# Fitting a minibinder around a phenylalanine

A phenylalanine sits on a strand of our target, a YbaK/aminoacyl-tRNA synthetase-associated domain-containing protein from Micrococcales. A 66-residue minibinder is modelled against it and its surroundings. All structures and binding changes here come from computation, with nothing measured.

The target sequence: MPSLEGNLSWAPIAERLDDVAKPVADAVNTVPSARVAIIDPHLADTAAFCDAYDVDPAASANCVVVTGRRGETKTTAAVLVLATDKADINGVVRRHLGARKISFADQSETEVESGMVRGGITPVGLPSDWKLLIDERVVERGEVLVGGGVRGAKIIVDAAELAGLPQAEVLTLAMTEETS

The starting binder: SIYYIEVPEQLLDELRERGKLELFKVEKVEDPDDDDHPIYKLSYVGEYSVYVKLMKAIYRILMGAR

Co-folded model of the target and the binder:
Amino acid sequence: MPSLEGNLSWAPIAERLDDVAKPVADAVNTVPSARVAIIDPHLADTAAFCDAYDVDPAASANCVVVTGRRGETKTTAAVLVLATDKADINGVVRRHLGARKISFADQSETEVESGMVRGGITPVGLPSDWKLLIDERVVERGEVLVGGGVRGAKIIVDAAELAGLPQAEVLTLAMTEETS
Amino acid sequence: SIYYIEVPEQLLDELRERGKLELFKVEKVEDPDDDDHPIYKLSYVGEYSVYVKLMKAIYRILMGAR
């Protein structure tokens, strides 16, 4: 049966600082319970990862970056939802940011600003001027699996440690969909 | 119902390459103060489940799918 740990070898983040992105490693003290596993970087995308390593998709969280705009004001936010959910970007997230318009963030800008790469974008070690919006279902899950800032590593993090960050807010972000 | 999301140019190009734009109206969002980062509005009129498939494709790309 799929699990949080899957069939990977997990170690405390303090032992694997060279295996994650630099901003993630620099943030180690914010997530003292975090664990890191080394993975095949070709399998970093959440769906391929969960299938290959027997990880429960409901234990994984996707971190998507958005840009909200109102006049000359630009707000960047990382939005964290379970991999089985999708965030209500144009509704809840846009309104919460006070944005008139919202879009997924430019990929090149995101990589430059965060020091992370696509396939590894993670809530651990985000720029301090980005908001971190955490769906309450992520917090209810407890430990969740996220990226390591690079394609070759994943992190198990206690969502409570993320929710305690000064830039973090916990909201109801997941899209509700009518099942027909 | 009418659904939309705004995406940057690189994400639009990736969605086009994967054949995910067929059912969507694509409009460039004009911003005379920022022409270095073009943004595109993807609009769909119809069932929510079709819009969700676009969102699923977007998340796969953002999470690192090839």
């Amino acid at each position: 049966m799929p699990s949080l740990e899957g069939n990977l070898s997990w170690a405390p983040i303090a032992e694997r600082l060279d295996d994650v992105a630099k901003p993630v490693a620099d943030a180690v003290n914010t997530v003292p319970s975090a664990r890191v596993a080394i993975i095949d970087p070709h399998l970093a995308d959440t769906a391929a990862f969960c299938d290959a390593y027997d990880v429960d998709p409901a234990a994984s969280a996707n971190c998507v970056v958005v840009t909200g705009r109102r006049g000359e004001t630009k707000t960047t936010a990382a939005v964290l939802v379970l991999a089985t959910d999708k965030a209500d970007i144009n509704g809840v997230v846009r309104r919460h940011l006070g944005a008139r318009k919202i879009s997924f963030a430019d990929q090149s800008e995101t990589e430059v600003e965060s020091g992370m790469v696509r396939g590894g974008i993670t809530p651990v070690g985000l720029p301090s001027d980005w908001k971190l919006l955490i769906d309450e279902r992520v917090v209810e899950r407890g430990e969740v699996l996220v990226g390591g800032g690079v394609r070759g590593a994943k992190i198990i993090v206690d969502a409570a440690e993320l929710a305690g960050l000064p830039q973090a807010e916990v909201l109801t972000l997941a899209m509700t969909e009518e099942t027909s | 119902s009418i659904y939309y999301i705004e995406v940057p140019e690189q994400l639009l190009d990736e969605l086009r390459e994967r054949g995910k734009l067929e059912l969507f109206k694509v409009e460039k969002v004009e911003d005379p103060d920022d022409d270095d980062h073009p943004i595109y509005k993807l609009s769909y009129v119809g069932e929510y489940s079709v819009y969700v498939k676009l969102m699923k494709a977007i998340y796969r790309i953002l999470m690192g799918a090839r």

That phenylalanine is Phe104. The binder's first strand runs beside it, and both binder helices reach it. Each round makes one edit to the best design so far.

## 1. What does threonine do at position 61?

The edit p.Ile61Thr changes a second-helix residue that only grazes the target's Arg118. Predicted affinity decreases sharply, and no reliable binding pose emerges. So light a contact hardly explains this, but isoleucine's greasy bulk may support the binder's own fold.

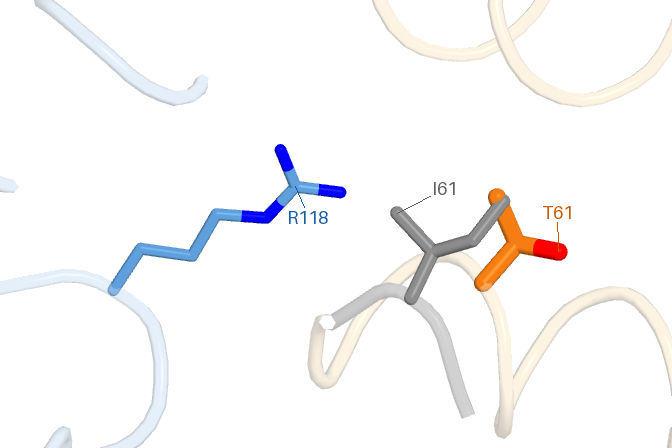
The p.Ile61Thr site beside target Arg118, with the old side chain gray, the new one orange and target residues blue. Here and below, any dashes link polar atoms that lie close in one sampled model; the text goes by what most predictions agree on, which may be fewer bonds.

## 2. How does lysine fare in the same place?

With p.Ile61Lys, the isoleucine skimming the target's Arg118 becomes long and positively charged. The result is a large decrease in predicted affinity, again without a trustworthy pose. Repulsion from the arginine could contribute, but lost hydrophobic packing would account for both substitutions.

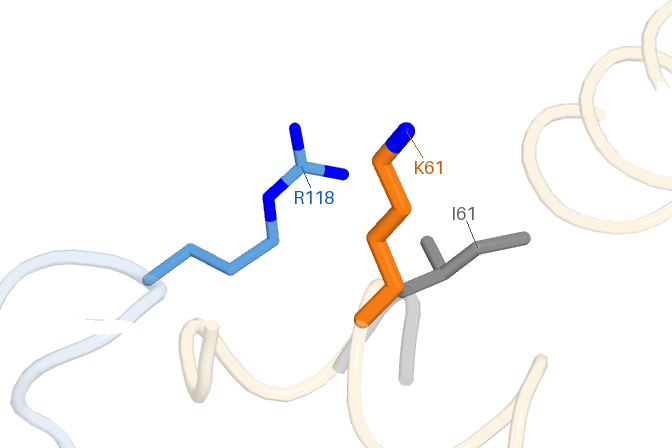
The p.Ile61Lys variant laid onto the earlier pose, near target Arg118.

## 3. What happens with leucine at position 6?

Glu6, on the binder's first strand, rests against the target's Ser103 and forms a backbone-to-backbone hydrogen bond with Phe104. After p.Glu6Leu, predicted affinity decreases steeply, and the binder cannot be placed with confidence. Leucine could make the same backbone bond, so this spot may prefer a polar or acidic side chain.

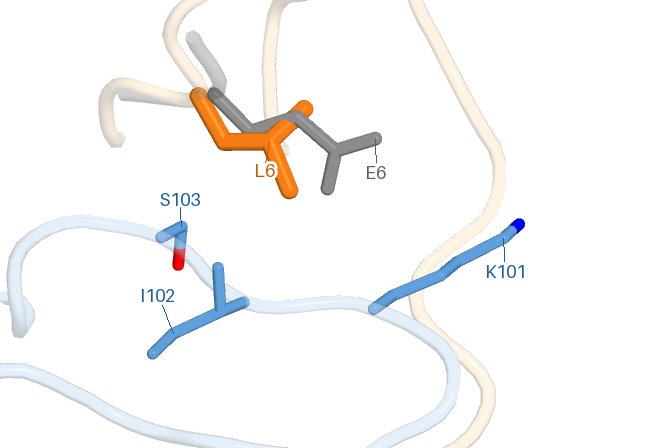
The p.Glu6Leu variant overlaid on the earlier pose, with target Lys101, Ile102 and Ser103.

## 4. Can arginine stand in for Tyr59?

The edit p.Tyr59Arg replaces a second-helix ring that touches the target's Asn62, Val64, Lys86 and Phe104 and hydrogen-bonds to the backbone of Ala87. Predicted affinity decreases dramatically. No dependable pose remains, probably because arginine fills this niche poorly and brings positive charge toward Lys86.

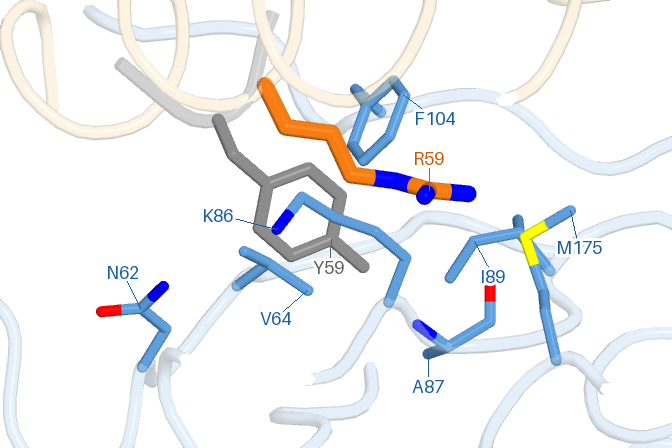
The p.Tyr59Arg variant on the earlier pose, among target residues including Asn62, Val64, Lys86, Ala87 and Phe104.

## 5. What about aspartate at position 6?

The edit p.Glu6Asp shortens the acid lying against the target's Ser103 and backbone-bonded to Phe104. Predicted affinity increases, making this the best design so far. Aspartate keeps both interactions, so the contacts leave the gain unexplained. Taken with the leucine result, it suggests that a compact acid suits this position.

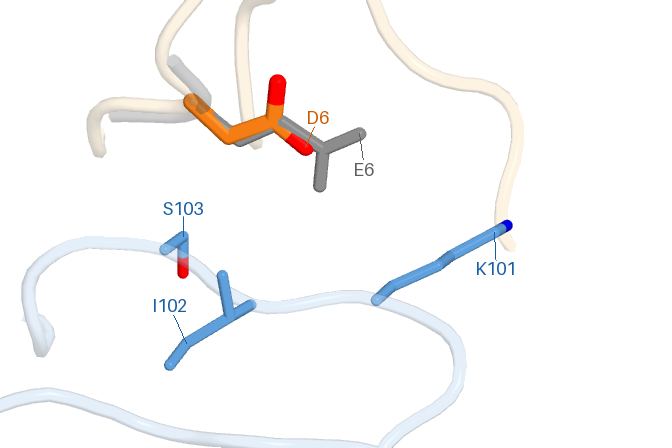
The p.Glu6Asp edit beside target Lys101, Ile102 and Ser103.

## 6. Does the hydroxyl of Tyr48 matter?

In the binder's second helix, Tyr48 leans on the target's Met175 and Glu177, and p.Tyr48Phe removes only its hydroxyl. A large decrease in predicted affinity follows. The ring keeps both neighbors and adds Thr176. Elsewhere, binder Met55 and Ile61 gain contacts while Gln10 loses the target's Gln107. These shifts offer no clear cause, though the hydroxyl may suit the polar surroundings.

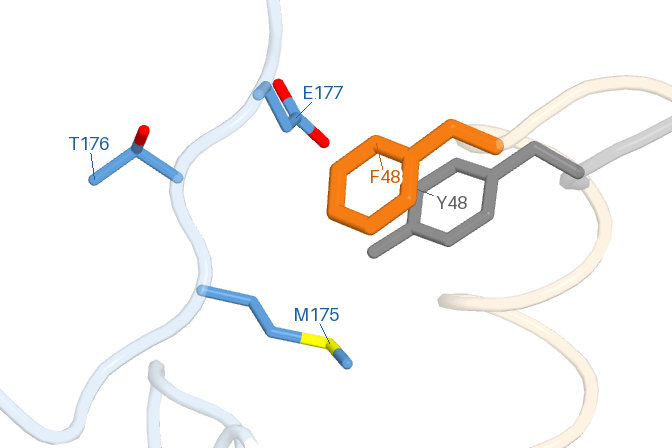
The p.Tyr48Phe edit against target Met175, Thr176 and Glu177.

## 7. Where does methionine at position 52 lead?

Val52, a helical turn further along, touches the target's Glu177. With p.Val52Met, predicted affinity increases, and the edit joins Asp6 in the best design so far. Methionine lies against the target's Lys86 instead, as binder Met55 now does too, and the backbone of binder Ile61 hydrogen-bonds to Arg118. Those last additions also appeared in round 6, so the likelier benefit is methionine's reach to the lysine's hydrocarbon stem.

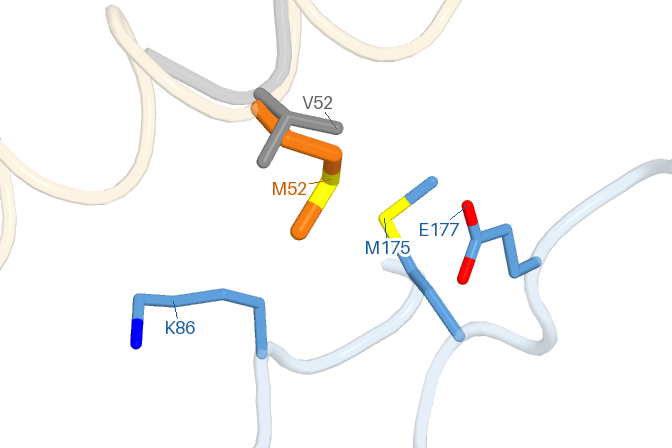
The p.Val52Met edit with target Lys86, Met175 and Glu177.

## 8. Is glutamine interchangeable with Met63?

Near the end of the second helix, Met63 nestles against the target's Asn62 and Val64. The edit p.Met63Gln substitutes a polar side chain of similar length. Predicted affinity decreases heavily, leaving no credible pose. An amide is presumably a poor partner for the valine's nonpolar surface.

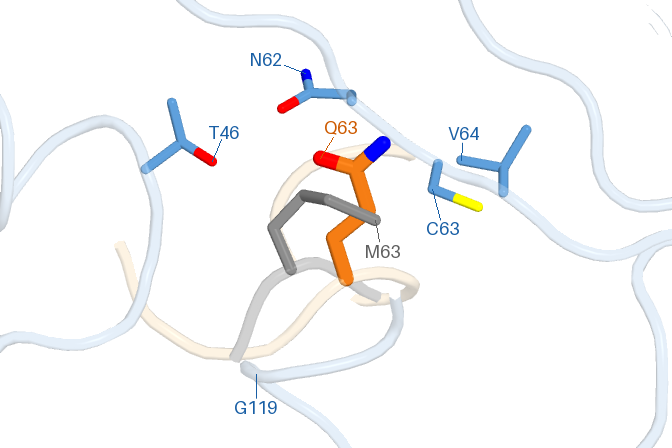
The p.Met63Gln variant laid onto the earlier pose, with target Thr46, Asn62, Cys63, Val64 and Gly119.

## 9. How does isoleucine behave at position 48?

In the best design so far, Tyr48 touches the target's Met175 and Glu177 and also hydrogen-bonds to the backbone of Thr176. The edit p.Tyr48Ile brings a steep decrease in predicted affinity. Isoleucine keeps the packing partners but loses that bond. Binder Met52 picks up Glu177, while Tyr4 and Met63 lose their links to the target's Asn90 and Val64, respectively. Both replacements at position 48 lack a hydroxyl, which points to that group's importance.

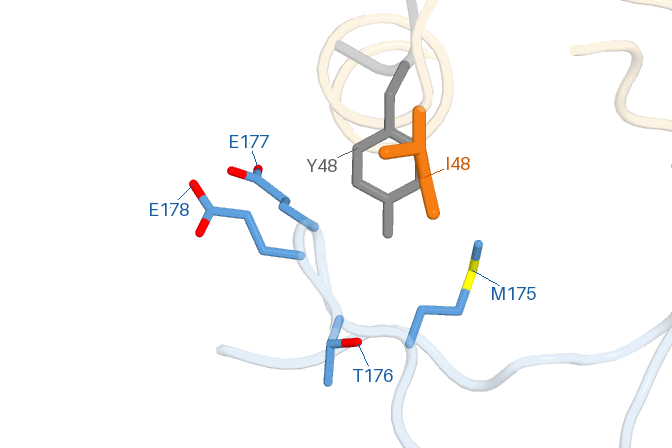
The p.Tyr48Ile edit beside target Met175, Thr176, Glu177 and Glu178.

## 10. What does valine change at position 4?

The edit p.Tyr4Val shrinks a first-strand residue whose backbone hydrogen-bonds to the target's Asn90. Here predicted affinity decreases. Valine merely brushes Asn90, and binder Gln10, Val29 and His37 lose their packing against the target's Gln107, Lys101 and Glu109, respectively. The tyrosine may help position the strand, with effects beyond its own contact.

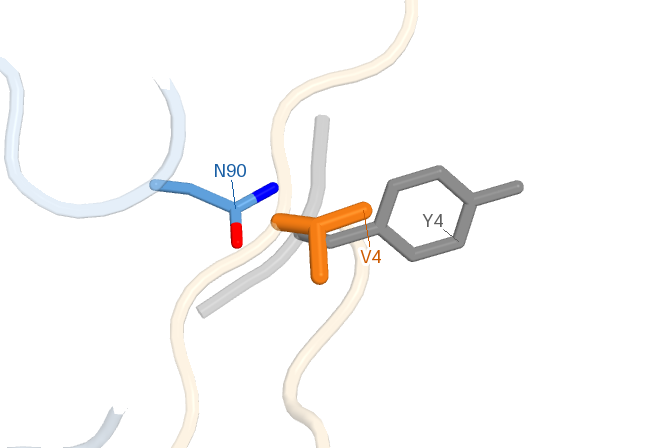
The p.Tyr4Val edit next to target Asn90.

## 11. How does a ring at position 11 meet Phe104?

Leu11 reaches the target's Phe104 from the binder's first helix, and p.Leu11Phe makes it aromatic. Predicted affinity decreases by a wide margin. The new ring still touches Phe104, binder Val7 joins it, and binder Asp31 and Asp34 form salt bridges with the target's Lys101. However, Asp6 loses Ser103 and its backbone bond to Phe104, and Pro8 leaves the target's Asp106. The extra bulk seems to pry the paired strands apart.

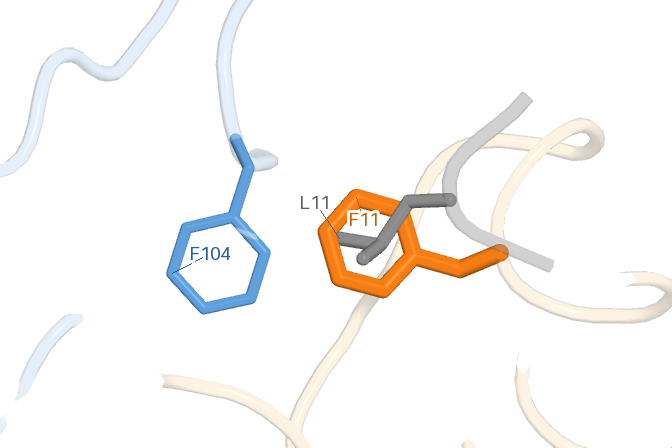
The p.Leu11Phe edit against target Phe104.

## 12. What follows from tyrosine at position 55?

The edit p.Met55Tyr replaces a flexible second-helix side chain touching the target's Lys86 and Phe104. The outcome is a decrease in predicted affinity. Tyrosine keeps both partners, but the binder shifts. New contacts form elsewhere, while its first strand gives up earlier ones with the target's Ile89, Asn90 and Asp106. A rigid ring probably cannot settle where methionine does.

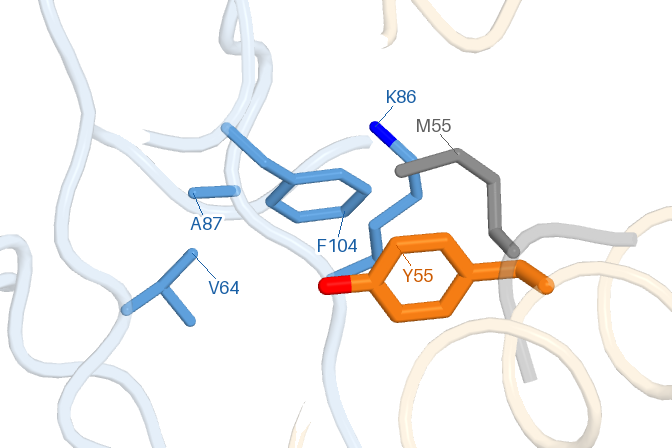
The p.Met55Tyr edit among target Val64, Lys86, Ala87 and Phe104.

## 13. Does position 10 distinguish glutamine from leucine?

Gln10, in the binder's first helix, rests on the target's Gln107. With p.Gln10Leu, predicted affinity is essentially unchanged, and the glutamine stays. Leucine makes the same contact, suggesting that the amide contributes little.

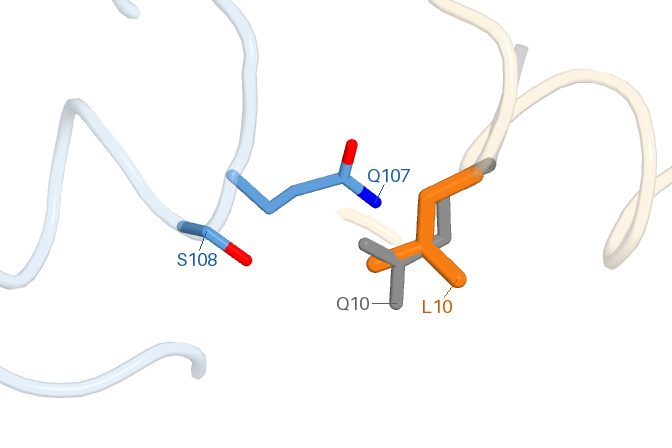
The p.Gln10Leu edit near target Gln107 and Ser108.

## 14. How does tyrosine fit at position 58?

Ile58 presses on the target's Phe104 from the second helix. After p.Ile58Tyr comes a severe decrease in predicted affinity, with no convincing pose. The larger, polar-tipped ring likely overcrowds this hydrophobic cluster.

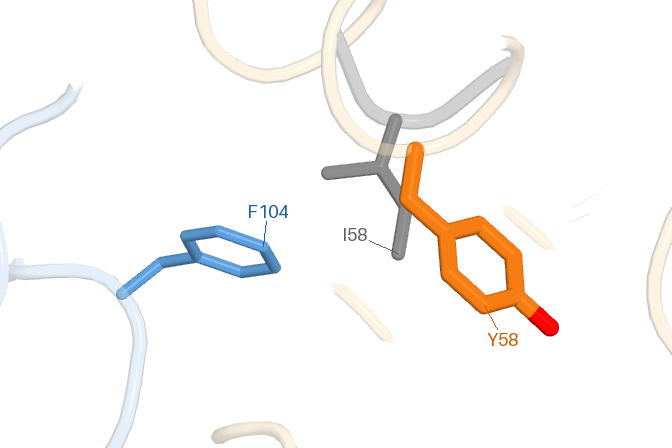
The p.Ile58Tyr site beside target Phe104.

## 15. What does alanine do at position 7?

The edit p.Val7Ala trims a first-strand residue in only glancing contact with the target's Ser103 and Phe104. Predicted affinity decreases greatly, and the pose becomes uncertain. Those contacts say little about why, but valine favors strands more than alanine does and may brace the binder's core.

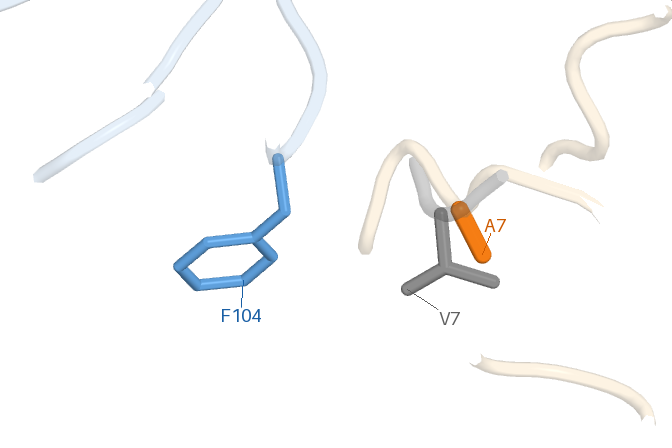
The p.Val7Ala variant overlaid on the earlier pose, near target Phe104.

## What this target wants

The best design overall carries p.Glu6Asp and p.Val52Met. Its modelled interface is confident, and its predicted affinity is far above the starting binder's.

The final sequence: SIYYIDVPEQLLDELRERGKLELFKVEKVEDPDDDDHPIYKLSYVGEYSVYMKLMKAIYRILMGAR

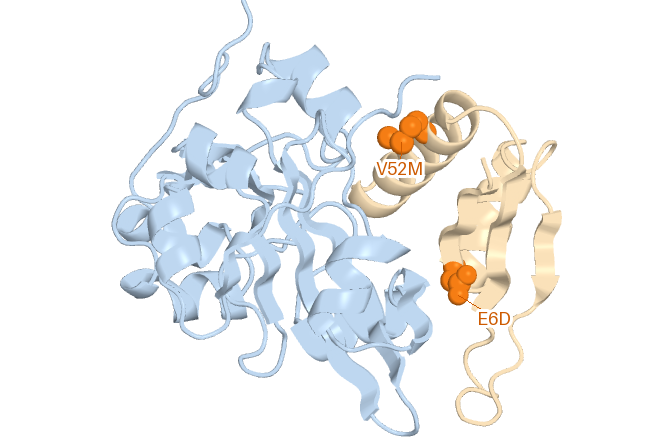
The final complex, with the target pale blue, the binder pale orange and the side chains changed by p.Glu6Asp and p.Val52Met as orange spheres.

The predictions favor surrounding the target's Phe104 with nonaromatic hydrophobic side chains at binder positions 11, 55 and 58, alongside a paired strand bearing a short acid at position 6. They favor tyrosine at 48 and 59, where it can both pack and hydrogen-bond to target backbone, and at 4, beside Asn90. Methionine is preferred at 52, against the target's Lys86, and at 63, against Val64. Position 10 accepts glutamine or leucine.

The same predictions argue against adding rings around Phe104, placing leucine at 6, or making 61 or 63 polar. They also discourage arginine at 59 and trimming Val7, which, like Ile61, appears to matter more than its light contact with the target suggests.